Designing a minibinder against a DUF4174 protein

The target, a DUF4174 domain-containing protein from Rhodobacterales (possibly one domain of it): MKIKLSVFTAVFVASLSGASLAQDVTVDPPAVVTVDPAQMIRPAAEVTLDEFLWIKRPVVVFADNPADPRYVEQMDLLTSRLDPLDERDVVIITDTDPKARSAVRQELRPRGFSLTVLTKDGTIIFRSPAPRSEREISAAIDAVPLRRQEIRDRLNTVRE

The starting binder, 63 residues long: QDEFTPEERRELYREFVRMMSPEQRRQYARRFRRGGGNSEDFDLERAFEEYLEQQRRRRRRRQ

Predicted starting complex, target first:
């Protein structure tokens, strides 16, 4: 007996079945084994918040330009501790270009630097006008009822 | 006994959610928020448990 999902997950990264059934999909490392920043950090211009519903928790970092000291500090705080964020199904979304008018920016409507953290159901956990550590973000996520249920379910499965 | 490991369950959940349309995902989100975020009436969880049972049946038939 085999779960086709495990095999197709490794091939599925590139999207399409035909030519990519071969070893060509080995370019992207598995997110489970190592945390790849390119898989966790997405420019706002390339995504919508809806595509992450029920899959990921968006951590959205807004600034008016990429040289904003608060943006630089926030990204350093996040990228220095990607594993705890990945464990919580976080996706980091960046937007340093207000003129692009990304769908993410139009929905969340930030001013200047802004950190916004959302649940899997699209609810805002908090907004901050200043950088926050990974530990602060993780603590806020862990207090949400759905996250507490996820943790309980994992413990029960492991103890089985 | 054909229980899925935690890792297998997480991957099956991602597959299950990705098969839904964006509108279906929004519909589940709206219902969840109207229930106050209470897991007792979490329709998505019930739908996923049905999907898991289908996957267990497929695993058994291949043995």
């Amino acid at each position: 007996m085999k779960i086709k999902l495990s095999v197709f997950t490794a091939v599925f990264v590139a999207s399409l079945s035909g030519a990519s059934l071969a070893q060509d999909v080995t370019v992207d490392p598995p997110a489970v084994v190592t945390v790849d920043p390119a898989q966790m950090i997405r420019p706002a211009a390339e995504v919508t918040l809806d595509e992450f519903l029920w899959i990921k928790r968006p951590v959205v970092v807004f600034a008016d330009n990429p040289a904003d000291p608060r943006y630089v500090e926030q990204m350093d705080l996040l990228t220095s501790r990607l594993d705890p964020l990945d464990e919580r199904d976080v996706v980091i979304i960046t937007d340093t270009d207000p003129k692009a008018r990304s769908a993410v920016r139009q929905e969340l409507r930030p001013r200047g630097f802004s950190l916004t953290v959302l649940t899997k159901d699209g609810t805002i956990i908090f907004r901050s006008p200043a950088p926050r550590s990974e530990r602060e973000i993780s603590a806020a996520i862990d207090a949400v009822p759905l996250r507490r249920q996820e943790i309980r379910d994992r413990l029960n499965t492991v103890r089985e | 006994q054909d229980e899925f490991t935690p890792e297998e369950r997480r991957e099956l959940y991602r597959e299950f959610v990705r098969m839904m349309s964006p509108e279906q995902r929004r519909q589940y989100a709206r219902r969840f928020r109207r229930g106050g975020g209470n897991s007792e009436d979490f329709d998505l969880e019930r739908a996923f448990e049905e999907y898991l049972e289908q996957q267990r049946r497929r695993r058994r038939r291949r043995q």

The site on the target combines helical residues (D50, E51, F52, D86, E87, P145, L146, Q149, D153, R154, T157, V158) with loop residues (L53, W54, I55, D89, K120 to T123, E160). It thus offers a nonpolar stretch, L53 to I55, and many acidic side chains. All structures and binding changes described here are a model's predictions, not laboratory observations.

The starting binder has three helices. Y13 and V17 in helix 1, R25, Y28, A29 and F32 in helix 2, F42 in the following loop and L44 in helix 3 all meet the target's W54. The binder's R26 forms a salt bridge with target D50, and its R33 hydrogen-bonds to the backbone of target D121. Mutations are always in the binder. Each mutant is made from, and compared with, the template, meaning the best design so far.

1. E11Y/R26E scores far below the template, and the model cannot place the mutant on the target with confidence. E11, in helix 1, has no stable contact in the template, whereas R26, in helix 2, lies against the target's D50 and pairs with its charge. A glutamate there would turn attraction into repulsion. That makes R26E the likelier cause, although the two mutations are not tested apart. Neither is kept.

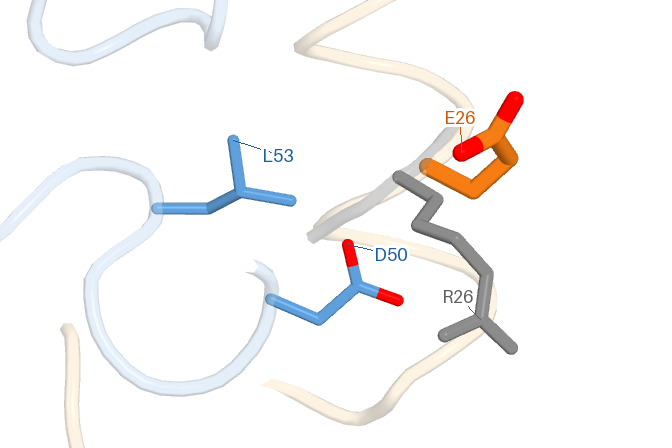
R26E laid onto the template's pose beside target D50 and L53, with the old side chain in gray, the new one in orange and target residues in blue. Here and below, any dashes link polar atoms that lie close in one sampled model; the text follows the consensus of the predictions, so the two can differ.

2. F42Y leaves predicted binding about the same. In the template, this loop phenylalanine rests against the target's W54. Tyrosine adds only a hydroxyl, yet the binder moves and the new ring finds no lasting partner. Since the contact disappears at no evident cost, it probably contributes little. The template is unchanged.

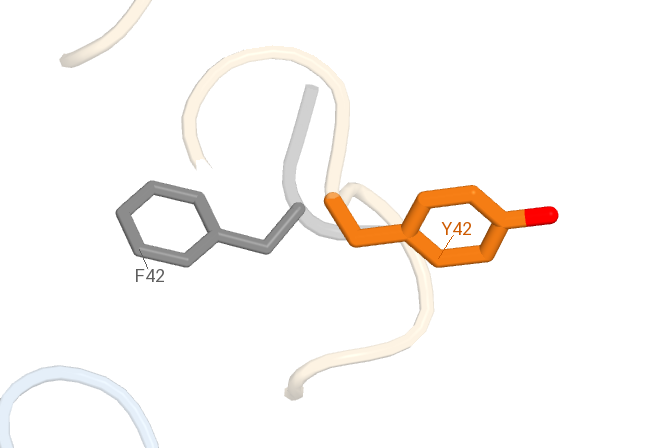
F42Y, with the old binder laid onto the new pose and no target residue near enough to draw.

3. F42N is expected to be a stronger binder. The small, polar asparagine only grazes target W54, and the binder settles in a somewhat different position. Like the tyrosine, it suggests that an aromatic contact from this position is dispensable. Asparagine adopts turn conformations readily and may suit the loop better, but the contacts themselves do not explain the gain. This mutant becomes the template.

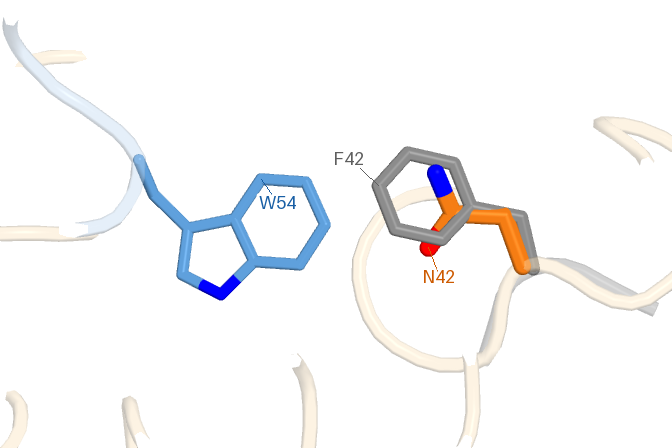
F42N and target W54, with the old binder laid onto the new pose.

4. With S39T, predicted binding is stronger. The serine, in the same loop, brushes the target's R152, while the threonine has no consistent contact at all. The binder shifts, however, and the backbone of its G36 gains a hydrogen bond to R152. Threonine branches at its beta carbon and restricts the backbone more than serine does, so the benefit may come indirectly, through the shape of the loop. T39 is carried forward along with N42.

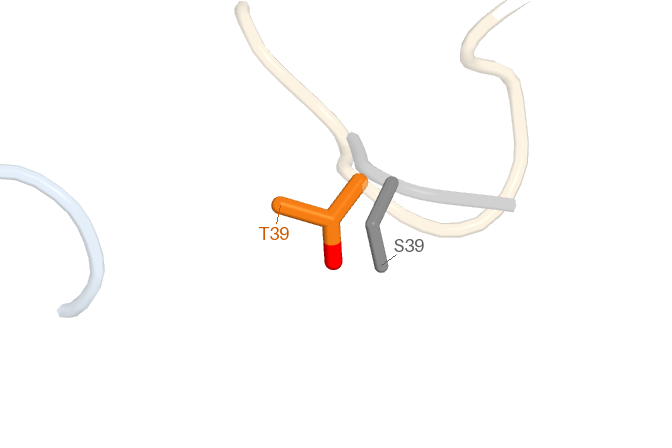
S39T, with the old binder laid onto the new pose; no target residue lies close enough to appear.

5. Q1S/R10H/R34A scores level with the template. Position 1 at the chain's start and position 34 in helix 2 make no regular contact before or after. R10, in helix 1, also lacks one in this template, and the histidine comes only lightly against target D89 and R154. The binder docks differently, but exchanging these largely unengaged side chains brings no net benefit, and the mutations are dropped.

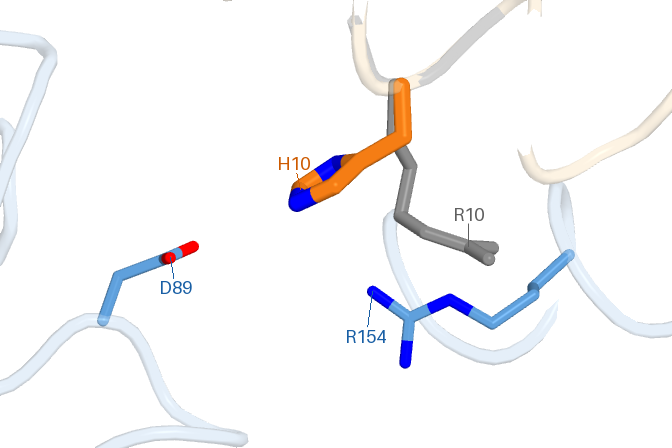
R10H near target D89 and R154, with the old binder laid onto the new pose.

6. L44F is expected to be a weaker binder. Leucine and phenylalanine both reach from helix 3 to the target's W54, but the mutant adopts a different binding arrangement. An aromatic ring can pair well with tryptophan, though it is also bulkier and less adaptable than leucine. It may fit poorly among its neighbors in this particular template; the retained contact gives no clear reason for the loss. L44 stays.

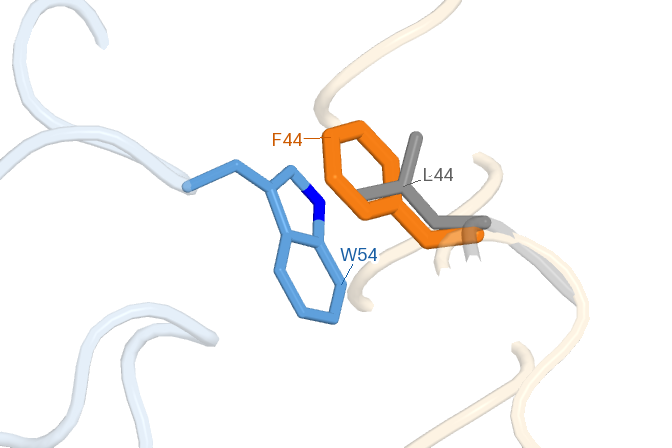
L44F against target W54, with the old binder laid onto the new pose.

7. F32Y makes no appreciable difference to predicted binding. The binder takes up another orientation, yet this helix 2 ring still lies against target W54 and D121. The added hydroxyl gains no hydrogen bond to the target, which suggests that the ring common to both residues does the work. The template keeps F32.

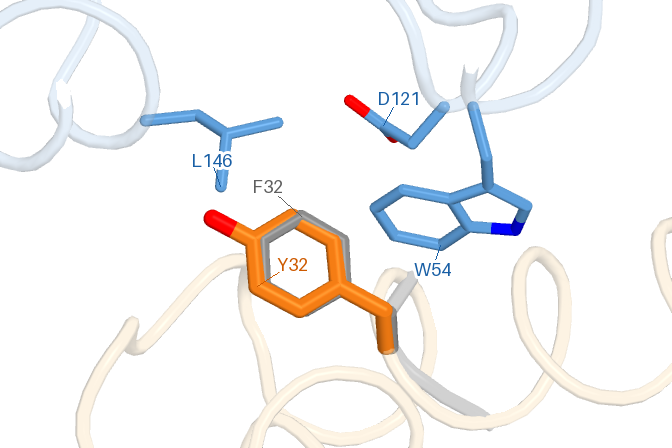
F32Y with target W54, D121 and L146, the old binder laid onto the new pose.

8. R10H/F32Y/L44F scores about even with the template. In an altered docking arrangement, H10 remains without a firm partner, F44 takes over the leucine's contact with target W54, and Y32 touches L146 as well as W54 and D121. The penalty seen for L44F alone does not appear, so its effect seems to depend on its surroundings. Which companion offsets it cannot be told, and none of the three is adopted.

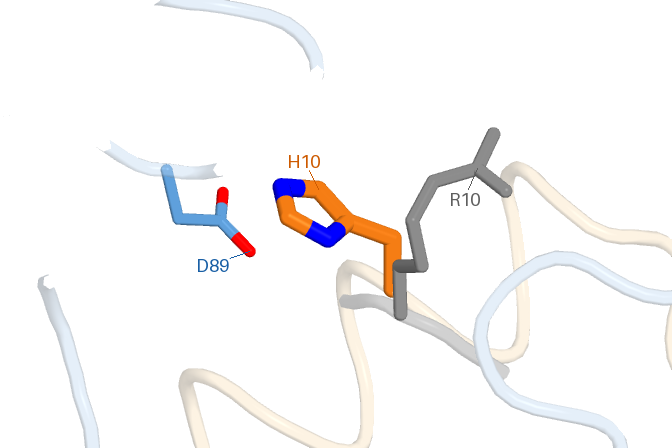
R10H near target D89, with the old binder laid onto the new pose.

9. For P6A, predicted binding is essentially unchanged. Position 6 lies early in helix 1, where both proline and alanine are usually comfortable. The proline meets target T157 in the starting design but has no persistent contact in the current template, and the alanine makes none either, despite some movement of the binder. The template stands.

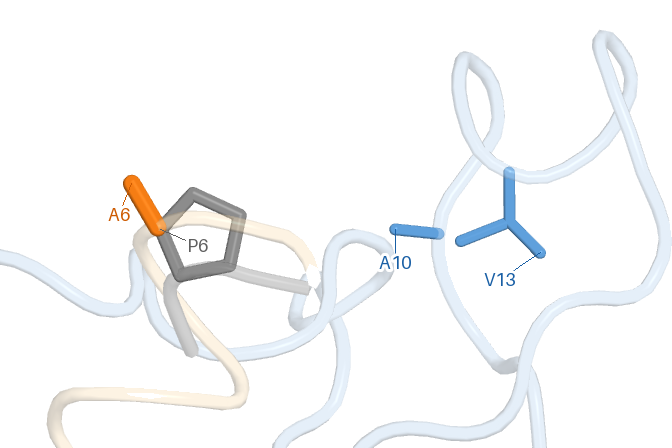
P6A, shown with the target's A10 and V13.

10. Y13F scores below the template. The tyrosine, in helix 1, both leans on the target's W54 and hydrogen-bonds to that residue's backbone. Phenylalanine preserves the ring contact but has no hydroxyl to make the bond. The binder also shifts, and the bond from its G36 to target R152 is lost. The hydroxyl probably helps to fix helix 1 in place, because a hydrogen bond demands a more exact geometry than nonpolar contact does. Y13 is retained.

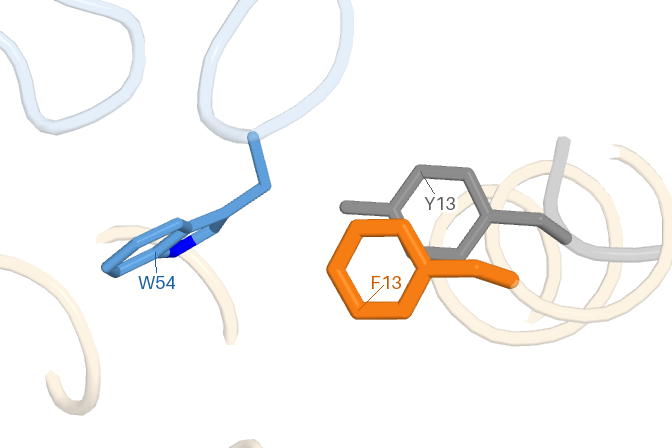
Y13F beside target W54.

11. R14L is expected to be a much weaker binder, and no reliable complex emerges for it. R14, in helix 1, has no sustained contact with the target, so the contacts offer no explanation. The mutation removes a positive charge from a binder facing an acidic site and substitutes a greasy side chain, and either change might disturb the docking or the binder's own structure. A residue without a partner is not necessarily free to change. The mutant is discarded.

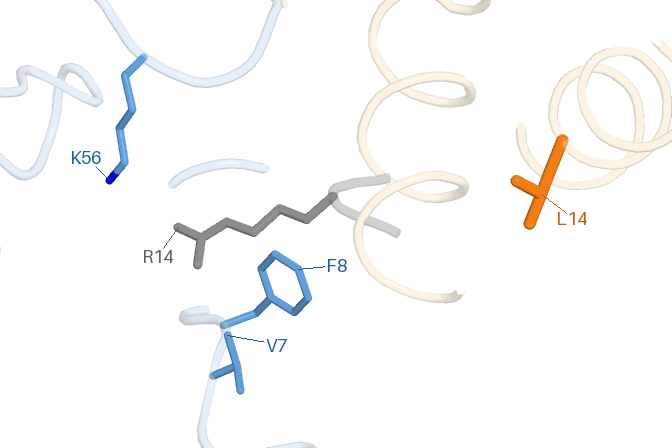
R14L laid onto the template's pose, with the target's V7, F8 and K56.

12. P22V/Q54M scores above the template. At the start of helix 2, the proline has no regular contact, whereas the valine sits against target D50. The binder's position 54, in helix 3, stays out of contact as either glutamine or methionine. As the binder resettles, its P6 reaches target V158, its R25 hydrogen-bonds to the backbone of L53, and its R10 approaches the like-charged R154. Its G36 and N38 let go of target R152. The valine is the more direct candidate for the gain, but the pair is not separated, and both enter the template.

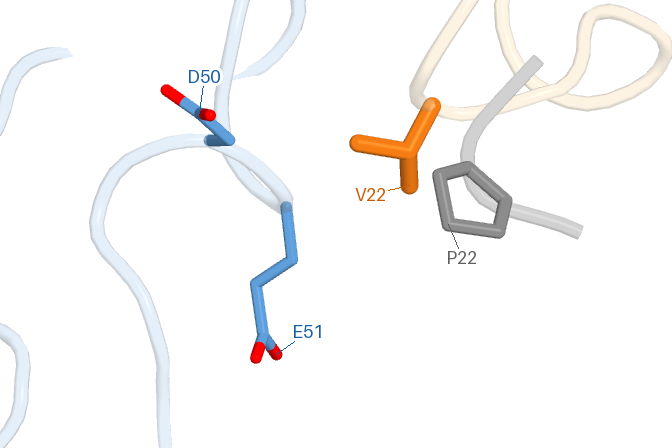
P22V next to target D50 and E51.

13. L44F, made on this newer template, leaves predicted binding about where it was. The ring again replaces leucine against target W54. The binder moves, with its P6 leaving V158, its V17 leaving W54, and its R10 withdrawing from the potentially repulsive R154. These changes may roughly cancel. The same mutation that scores lower in mutant 6 is neutral here, showing that a result belongs partly to the template. L44 remains.

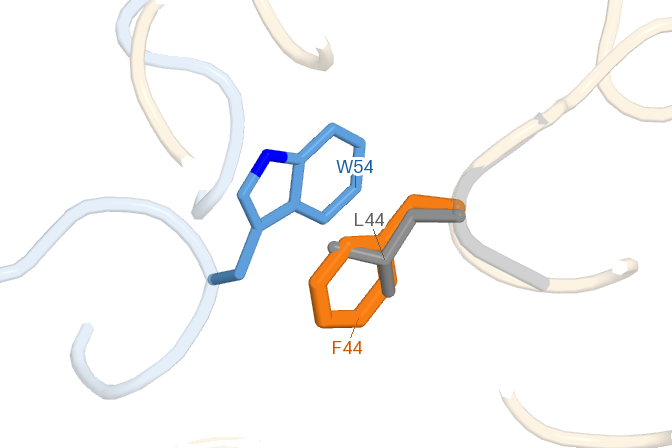
L44F and target W54, with the old binder laid onto the new pose.

14. With N42Q/L44F/E45D, predicted binding is weaker. Q42 skims target W54 and L146 just as the asparagine does, and F44 still meets W54. In helix 3, D45 is shorter than the glutamate but still places a negative charge near target D153, so that mismatch persists. The binder shifts, but these similar contacts do not account for the decline. Because L44F alone is neutral on this template, suspicion falls on the other two mutations or on the combination. All three are set aside.

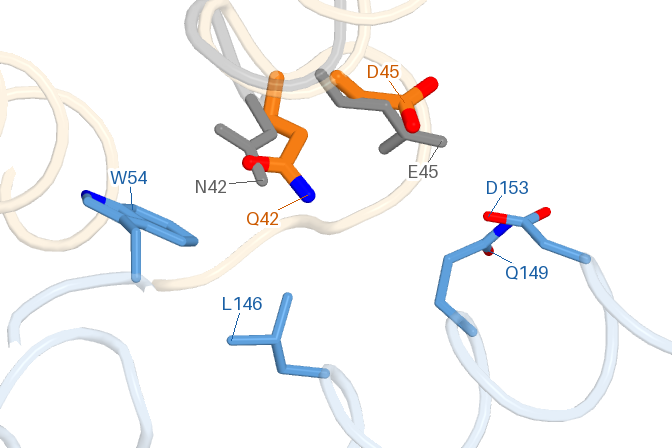
E45D and N42Q among target W54, L146, Q149 and D153.

15. R10Y/Y13L/L44F scores far below the template. Y10 escapes the like charge of target R154, lies against I55 and hydrogen-bonds to K56. L13 also touches I55, but cannot make the tyrosine's bond to the W54 backbone, while F44 stays on W54. In the shifted complex, the binder's P6 leaves V158, its V17 leaves W54, and its R25 loses the backbone bond to L53 while gaining one to D50. Losing the Y13 hydroxyl plausibly contributes, as in mutant 10, though R10Y may share responsibility. The template is kept.

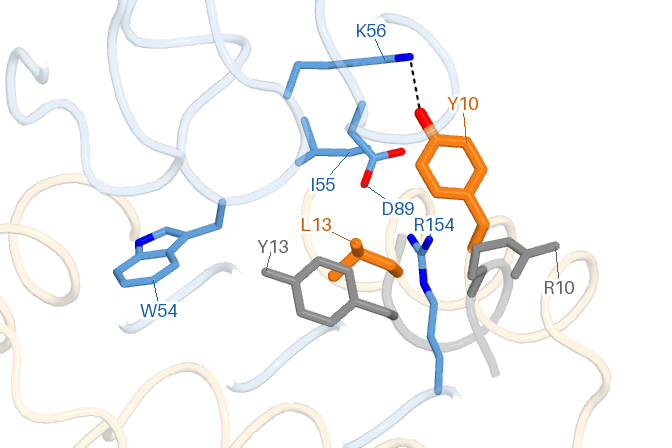
R10Y and Y13L with target W54, I55, K56, D89 and R154.

16. F32Y on the present template scores about the same. With a small rearrangement of the complex, the tyrosine holds on to target W54 and D121 but gives up the phenylalanine's contact with L146. The position evidently accepts either ring, and the L146 contact appears to matter little. F32 stays in place.

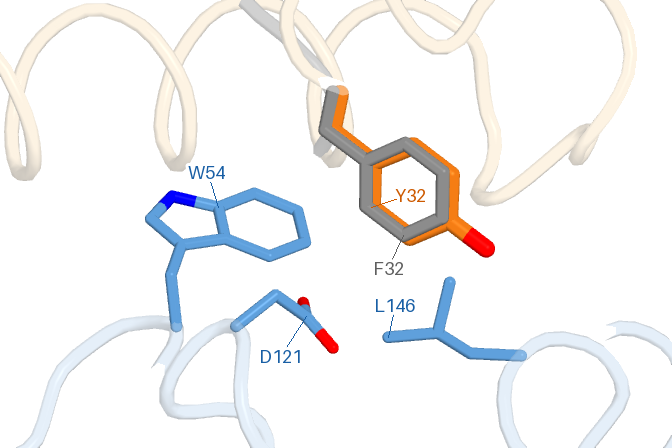
F32Y alongside target W54, D121 and L146.

17. For R33N, predicted binding is much weaker. Both side chains hydrogen-bond from helix 2 to the backbone of target D121, so the mere presence of that bond is not enough. The binder is displaced: its N38 gains contact with R152, but P6 leaves V158, R10 leaves R154 and T39 leaves P145. The shorter asparagine may make its bond only at the expense of the fit elsewhere, and it also lacks arginine's positive charge near an acidic residue. R33 is preserved.

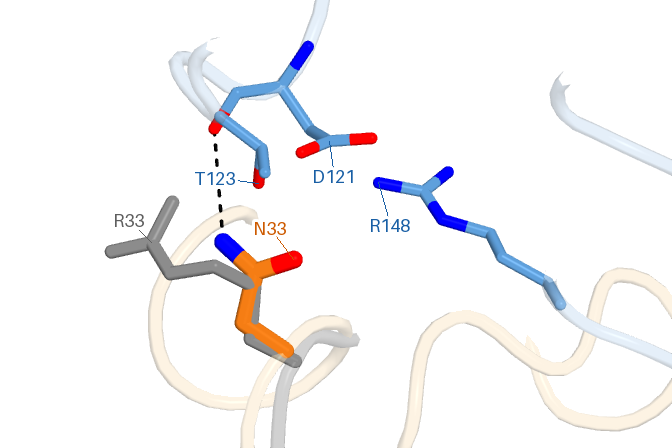
R33N with target D121, T123 and R148, the old binder laid onto the new pose.

18. P6A/V17A/L44F is expected to be a stronger binder. Where P6 rests on target R154 and V158, alanine only just reaches V158. A17 keeps the valine's contact with I55 but not with W54, and F44 continues to meet W54. The binder shifts, its T39 loses L146, and its R10 gains salt bridges to E87 and D89 and a hydrogen bond to the backbone of D86. The smaller side chains may let helix 1 settle where R10 can reach this acidic patch. P6A and L44F are each neutral alone in earlier mutants, and V17A is never isolated, so the credit goes to the combination, which becomes the template.

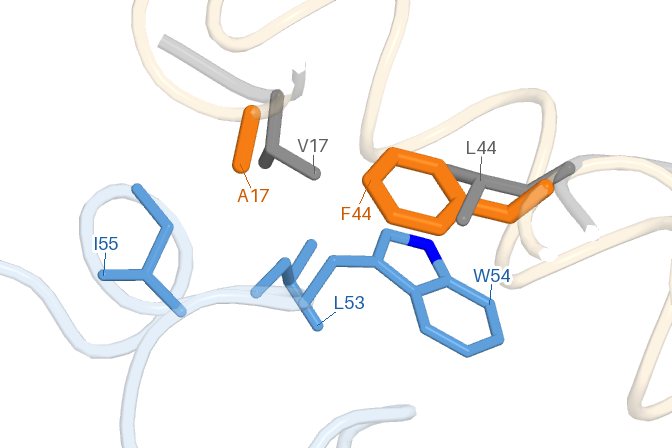
V17A and L44F around target L53, W54 and I55.

Mutant 18 is the best design overall. It carries P6A/V17A/P22V/S39T/F42N/L44F/Q54M, scores far above the starting binder, and has a confidently predicted interface.

Its sequence: QDEFTAEERRELYREFARMMSVEQRRQYARRFRRGGGNTEDNDFERAFEEYLEMQRRRRRRRQ

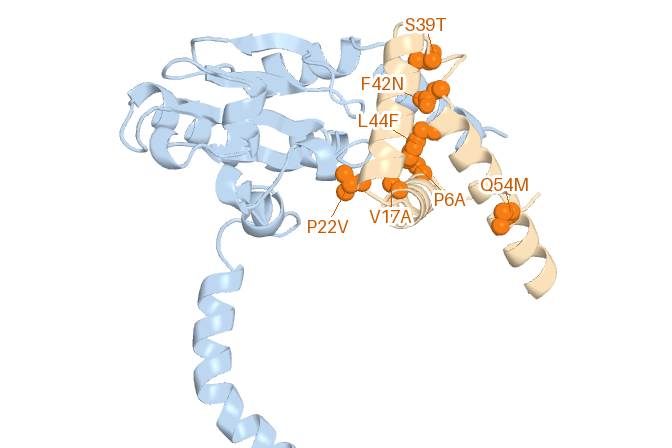
The whole final complex, with the target in pale blue, the binder in pale orange and the side chains that differ from the start as orange spheres.

The predictions favor a binder built around the target's W54, with Y13, R25, Y28, A29, F32 and residue 44 enclosing it. They also favor hydrogen bonds to the nearby target backbone, from the Y13 hydroxyl to W54 and from R25 to E51 and L53. Position 32 accepts phenylalanine or tyrosine, while the choice of leucine or phenylalanine at 44 depends on context. In the binder's loop, asparagine is preferred to an aromatic ring at 42, and threonine to serine at 39. Alanines at 6 and 17, and valine at 22 against target D50, belong to favorable combinations, though their individual benefits are unproven.

Around this center, the modelled interface pairs long, positive binder side chains with the target's acidic residues: R26 with D50, R10 with E87 and D89, R9 with D153, and R33 with the backbone of D121. The binder's E45 and E49 still lie near target D153, a charge mismatch that no mutant removes. The predictions argue against losing the Y13 hydroxyl, replacing R33 with a short neutral residue, putting leucine in place of R14 and, less certainly, facing D50 with a negative charge at position 26.